The starting design is a 122-residue nanobody that sits across the strands and adjoining loops of its target, a bacterial phage ABA sandwich domain-containing protein.

Starting nanobody: QVQLVESGGGSVQAGGSLRLSCAASGSLDSNAAMGWYRQAPGKQRELVAAIIGEDRTNYADFVKGRFTISRDNAKNTVYLQMNSLKPEDTAVYYCKATEAFMRERASEYTYWGQGTQVTVSS

Target: MPTQLYSMIMRDGSRHFGGLPQTRLWYDIRDHTEKLAGAKLTGFVTDHVTEAWIDFEYRGYKFSINDQYGEYWFFVEDPTCPDEILAQVLAHYSLLLEGERDGQ

Co-folded model of the target and the binder:
Amino acid sequence: MPTQLYSMIMRDGSRHFGGLPQTRLWYDIRDHTEKLAGAKLTGFVTDHVTEAWIDFEYRGYKFSINDQYGEYWFFVEDPTCPDEILAQVLAHYSLLLEGERDGQ
Amino acid sequence: QVQLVESGGGSVQAGGSLRLSCAASGSLDSNAAMGWYRQAPGKQRELVAAIIGEDRTNYADFVKGRFTISRDNAKNTVYLQMNSLKPEDTAVYYCKATEAFMRERASEYTYWGQGTQVTVSS
């Protein structure tokens, strides 16, 4: 399935590189981070209602996931992070968020 | 800092159309996301539509092609064209803008308008 990388540079210098549909709860997203080989979960905050925020490190880069406008939005601190690493991150979460549900 | 001013609300018969506008003043980043939420009495505020950057959009399932969000970046204004209105679309419609940052939670840089009433009579 195609993964589209965004090149949006935010005011704090980070890159917003992807968005995926919010088809799963934050707890599933947090647990899925721990299944990405080489990733280390470094933060998880949620109000348990409408907002959550996940930080992790992967391949020497710092990443963040938060929810906005019905999506999970993906950020990398260093906008020079190679696109291949960004694509690996998005592909990993796309399997969870855009993958088949039971019975498909 | 940033003020959002909605306009275009009002009363209309079912099947009719309205166009909502939301003008942002102040120093809103051109990459900010903007969108519309609505809240009917006794219900939770819910996403209607959002536009991110130039043309990335997201619509709630209940829209079903009836509403179109658009943006005029030169005027920092977002629009919601609402067609085929139904009584269940009756709500206060709020404009939202977010300057999303990795290190600053989105809720800390979120701006809301005062709301504009949309009333759809049968």

All structures and binding effects here are computed, and none has been checked by experiment. Numbering runs sequentially along each chain, without an antibody scheme.

Binder A33, Y37, L47, A50, K96 and T98 surround Y69, a target loop residue. CDR1 and CDR2 meet target M8, with binder R56 reaching target Y6, H16 and E71. In CDR3, F101 rests against target M10, R11 and D12, while binder M102 lies across the strands. Each round mutates the reference, the best binder so far.

## Round 1

Q: Give me a call on M34->F: keep, cut, or indifferent?

A: Indifferent; predicted binding is flat. Either side chain at this CDR1 position only grazes target Y69, so the ring apparently adds little.

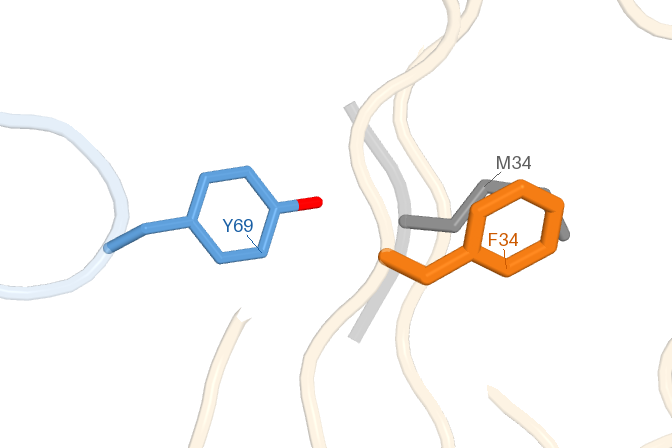
M34->F beside target Y69, with the old side chain gray, the new one orange and target residues blue. Only one of the repeated predictions is pictured each time, with dashes for its possible hydrogen bonds; a bond that most other predictions lack is treated as absent in the text.

## Round 2

Q: Would F101->Y hurt how this binder sticks to the target?

A: No, no real effect is predicted. Tyrosine keeps target M10, trades R11 and D12 for W73 and F75, and gains a backbone hydrogen bond to N66, seemingly an even exchange.

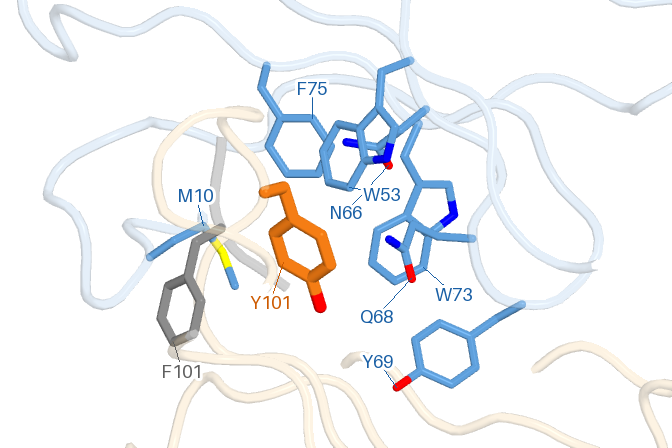
F101->Y with target M10, N66, W73 and F75.

## Round 3

Q: What does R105->Y do to affinity for the target?

A: It leaves predicted affinity about unchanged. This CDR3 arginine leans on target W53, which tyrosine scarcely reaches, suggesting the contact is dispensable.

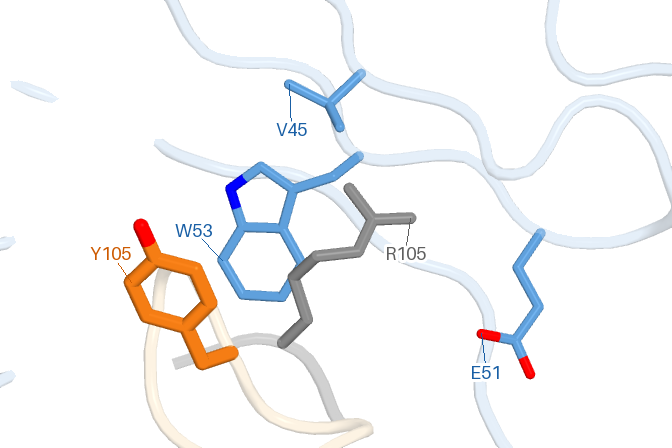
R105->Y near target V45, E51 and W53.

## Round 4

Q: Is the M102->A variant better, worse, or the same as the reference for binding?

A: About the same, as modelled. Alanine gives up a backbone hydrogen bond to target D12 and broad contact including S14, S64, F75 and E77. The contacts do not explain why this costs so little.

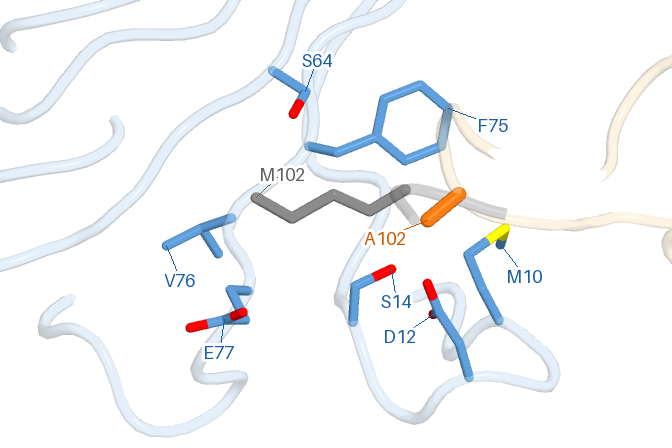
M102->A with target D12, S14, S64, F75 and E77.

## Round 5

Q: Is R103->Y expected to increase affinity?

A: No; no change is expected. The CDR3 arginine makes only glancing contacts, whereas tyrosine hydrogen-bonds to target E77 and, through its backbone, D12. These bonds may merely replace bonds to water.

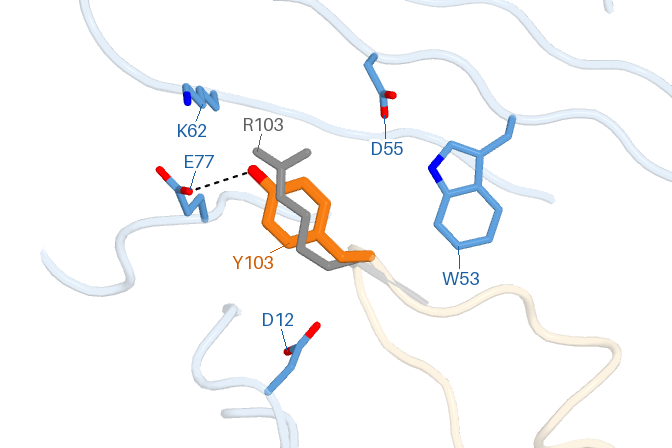
R103->Y near target D12, D55 and E77.

## Round 6

Q: Quick question: does A97->D make the binder bind better?

A: No, computed binding stays about the same. This CDR3 position remains at the fringe of target Y69, and the new charge finds no target partner.

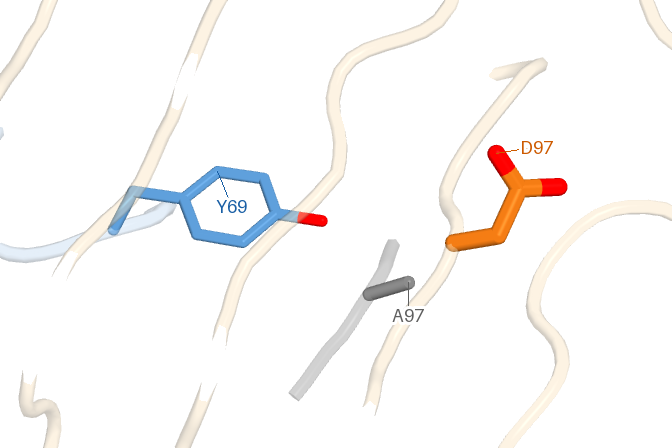
A97->D beside target Y69.

## Round 7

Q: Keep, cut, or indifferent on F101->V?

A: Indifferent; modelled binding is flat. The smaller valine loosens contact with target M10, R11 and D12, so the ring seems optional in this pose. The starting design is still the reference.

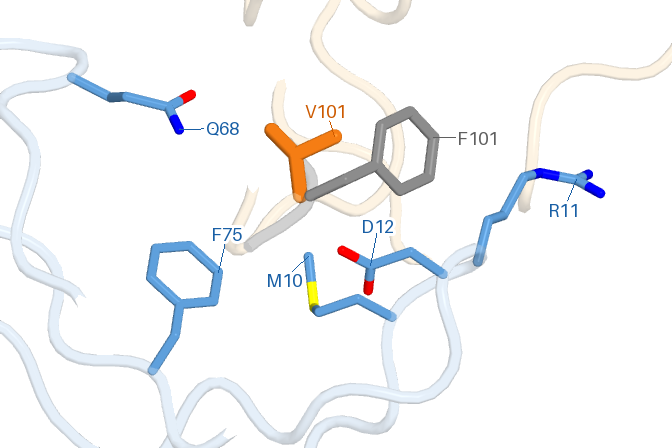
F101->V with target M10, R11 and D12.

## Round 8

Q: Would K96->S hurt binding?

A: No, it is actually predicted to help. At the base of CDR3, lysine simply rests against target Y69; serine keeps that contact and adds side-chain and backbone hydrogen bonds. A small, uncharged hydroxyl plausibly suits the enclosed tyrosine better. Binder A33 and T98 lose their backbone bonds to it, while binder E104 gains one to target N66. K96->S joins the reference.

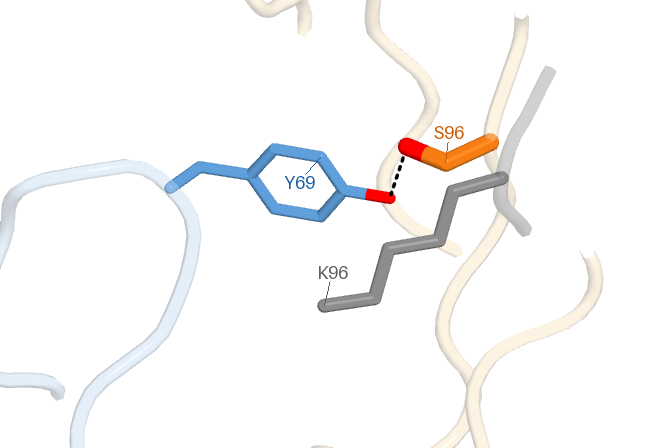
K96->S beside target Y69.

## Round 9

Q: What does N58->H do to affinity?

A: It lowers predicted affinity. The CDR2 asparagine hydrogen-bonds to the backbone of target Y69, while histidine only skims that loop, perhaps because its ring cannot match the amide's geometry. Binder N58 stays.

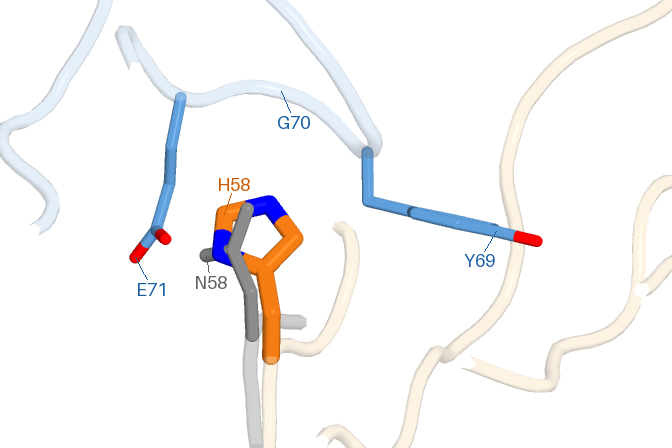
N58->H near target Y69, G70 and E71.

## Round 10

Q: Is R56->V better, worse, or the same as the reference?

A: Better, by prediction. Valine at this CDR2 site still touches target Y6 but gives up hydrogen bonds to Y6 and H16 and the E71 salt bridge. Meanwhile, binder T98 and A100 settle against target W73, and binder N31 against target M10, which may outweigh the polar losses. R56->V is carried forward.

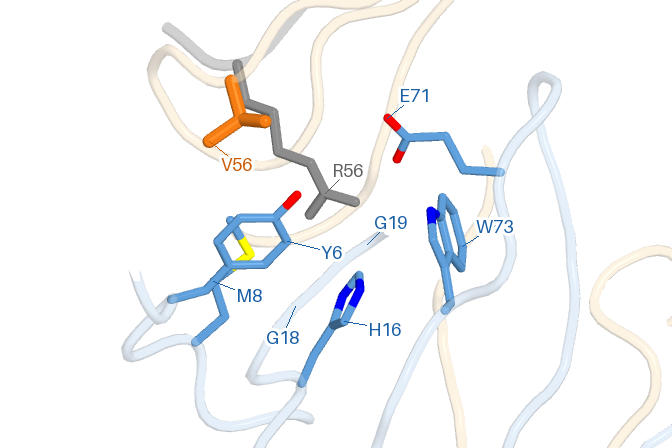
R56->V with target Y6, H16, E71 and W73.

## Round 11

Q: Is V56->M expected to increase affinity?

A: No; a decrease is expected. Both hydrophobic side chains meet target Y6, so the contacts leave the drop unexplained. The reference keeps valine.

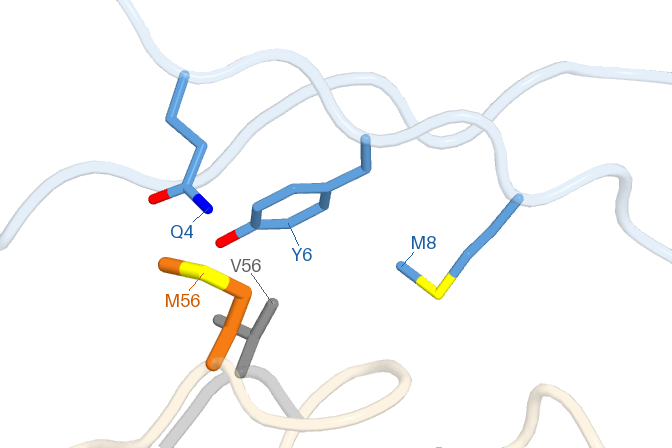
V56->M near target Q4, Y6 and M8.

## Round 12

Q: Does D29->Y make the binder bind better?

A: No, predicted binding stays about the same. The CDR1 tyrosine retains contact with target R11, adds M10 and hydrogen-bonds to the I9 backbone. These additions bring no evident benefit, and the reference stands.

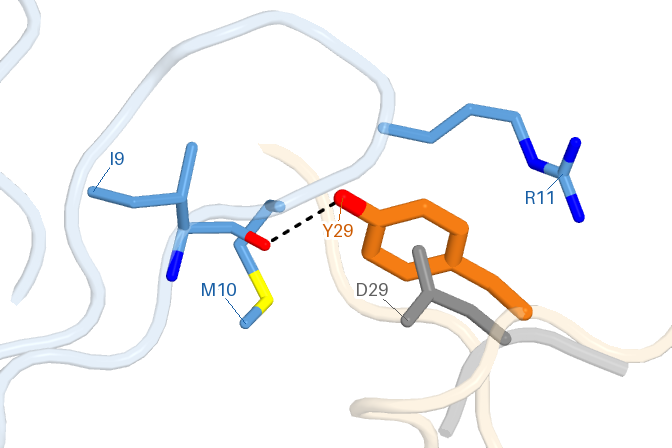
D29->Y with target I9, M10 and R11.

## Round 13

Q: What is the call on S96->K/T98->G/A106->Y: keep, cut, or indifferent?

A: Cut; predicted binding worsens sharply. In the reference, binder S96 and T98 hydrogen-bond to target Y69, and binder A106 touches target Q68. The variant cannot be placed reliably, so its contacts are unknown. Removing both hydroxyls is a plausible cause, but no single CDR3 mutation can be blamed.

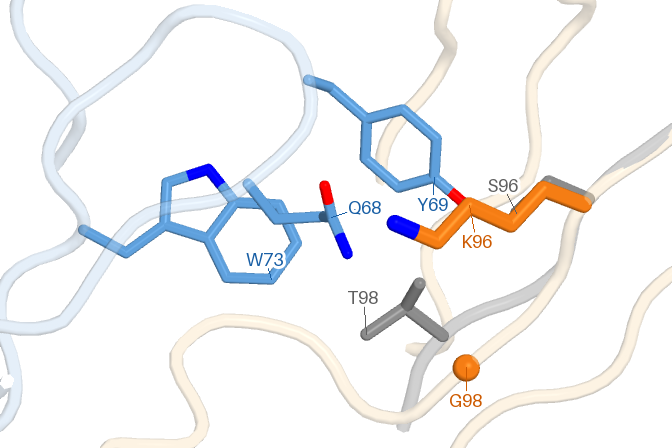
T98->G and S96->K near target Q68, Y69 and W73, with the variant laid onto the earlier design's pose.

## Round 14

Q: Would A33->T/G35->S/E99->L hurt binding?

A: Yes, it is predicted to hurt badly. In the reference, binder A33 meets target Y69 and W73, binder G35 brushes target Y69, and binder E99 forms a salt bridge with target R11. No trustworthy pose emerges for the variant, which is dropped. Crowding in CDR1, loss of the charge pair, or both could be responsible.

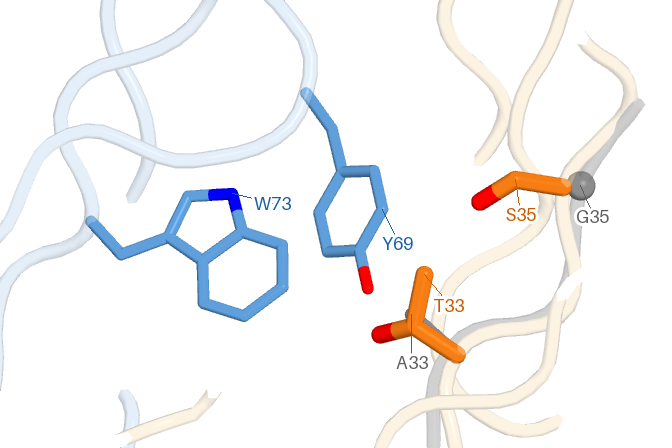
A33->T and G35->S near target Y69 and W73.

## Round 15

Q: What does D29->Y/V56->R/R105->S do to affinity?

A: It raises predicted affinity. Binder Y29 extends contact from target R11 to M10 and I9, bonding to the latter's backbone. Binder R56 restores hydrogen bonds to target Y6 and H16. Binder position 105 leaves target E51 and W53 to hydrogen-bond with D12. In the framework, Y37 gains a bond to the target Q68 backbone, and binder Q44 reaches target V49.

D29->Y alone is neutral, V56->R undoes an earlier gain, and R105->S is untested alone, so the credit belongs to the combination. All three enter the reference.

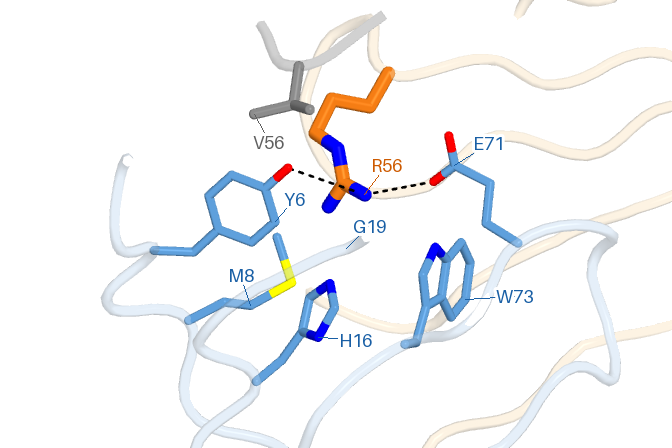
V56->R with target Y6, H16 and E71.

## Round 16

Q: Is F101->Y better, worse, or the same as this reference?

A: Far worse, as computed. Binder F101 now nestles among target M10, Y69, W73 and F75, with a backbone hydrogen bond to W53. Tyrosine keeps those neighbors but loses the bond, and binder T98 loses packing against target Y69. The hydroxyl tolerated in round 2 may fit poorly in this rearranged interface. Phenylalanine stays.

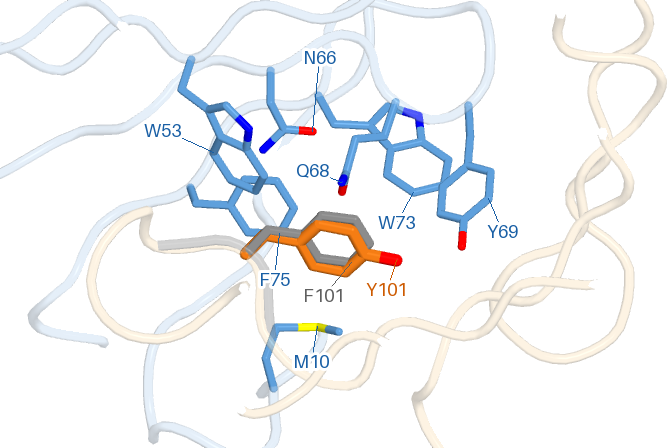
F101->Y among target M10, W53, Y69, W73 and F75.

## Round 17

Q: Is Y29->S/I52->V/G53->P expected to increase affinity?

A: No; a large decrease is expected. Serine loses the hold on target I9 and M10 and hardly reaches R11. In CDR2, valine keeps target W73 but loses M8, which proline now contacts, and binder N58 lets go of target G70. Both lost surface and a stiffer backbone could contribute. The reference is unchanged.

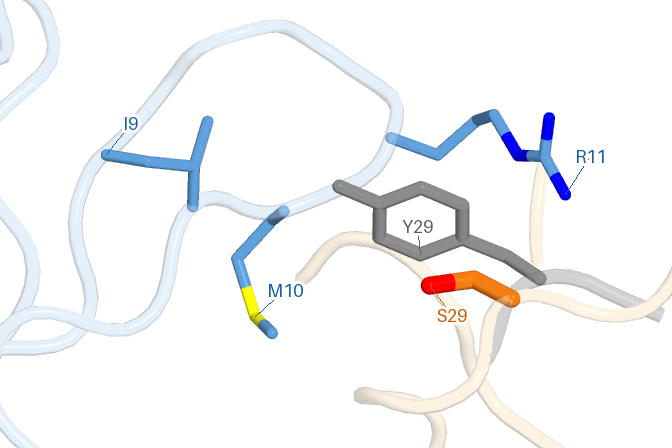
Y29->S with target I9, M10 and R11.

## Round 18

Q: Quick question: does F101->L improve binding?

A: No, it is predicted to bind much worse. Leucine retains target Y69, W73 and F75 but loses M10, and its backbone bond shifts from target W53 to N66. Binder Q44 also parts from target V49. Hydrophobicity alone seems insufficient here, so the mutation is dropped.

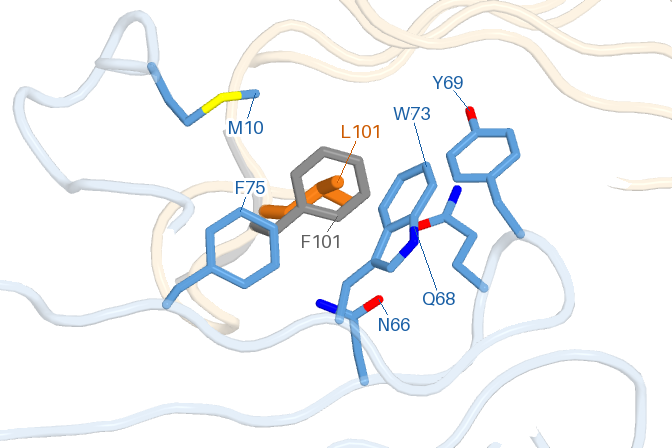
F101->L among target M10, N66, Y69, W73 and F75.

## What the predictions favor

The best design comes from round 15 and differs from the start by D29->Y/K96->S/R105->S. It is predicted to bind far better than the start, with moderate confidence in the modelled interface.

Final nanobody: QVQLVESGGGSVQAGGSLRLSCAASGSLYSNAAMGWYRQAPGKQRELVAAIIGEDRTNYADFVKGRFTISRDNAKNTVYLQMNSLKPEDTAVYYCSATEAFMRESASEYTYWGQGTQVTVSS

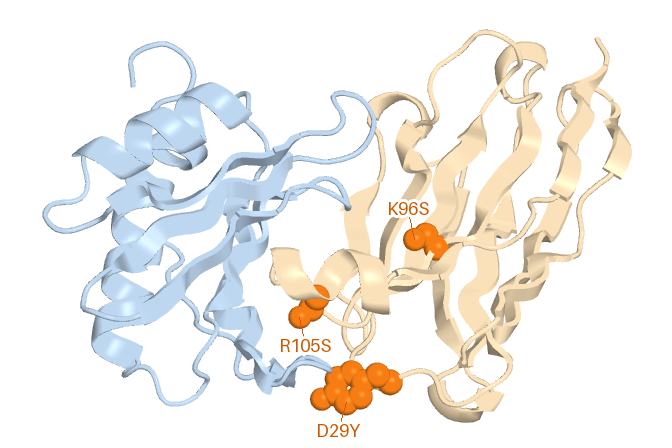
The final complex, with the target pale blue, the binder pale orange and side chains that differ from the start as orange spheres.

The predictions favor a snug pocket for target Y69, lined by binder A33, Y37, L47 and A50. Small hydroxyl side chains at binder 96 and 98 hydrogen-bond to that tyrosine, and asparagine at 58 holds its backbone. Serine at 96 and asparagine at 58 are each supported by a single-mutation comparison.

Around the pocket, the favored design lays Y29 along target I9 to R11, sets hydrophobic I52 against target M8 and W73, and pairs acidic E99 with target R11, although the support comes from grouped mutations. Binder position 56 depends on context: valine beats arginine and methionine as a lone change, yet arginine accompanies Y29 and S105 in the best design. In that setting, binder position 101 favors phenylalanine against the target's aromatic cluster.

The predictions argue against lysine at binder 96, histidine at 58, methionine at 56 and, in the final interface, tyrosine or leucine at 101. A substitution tolerated in one reference needs checking again once its neighbors change.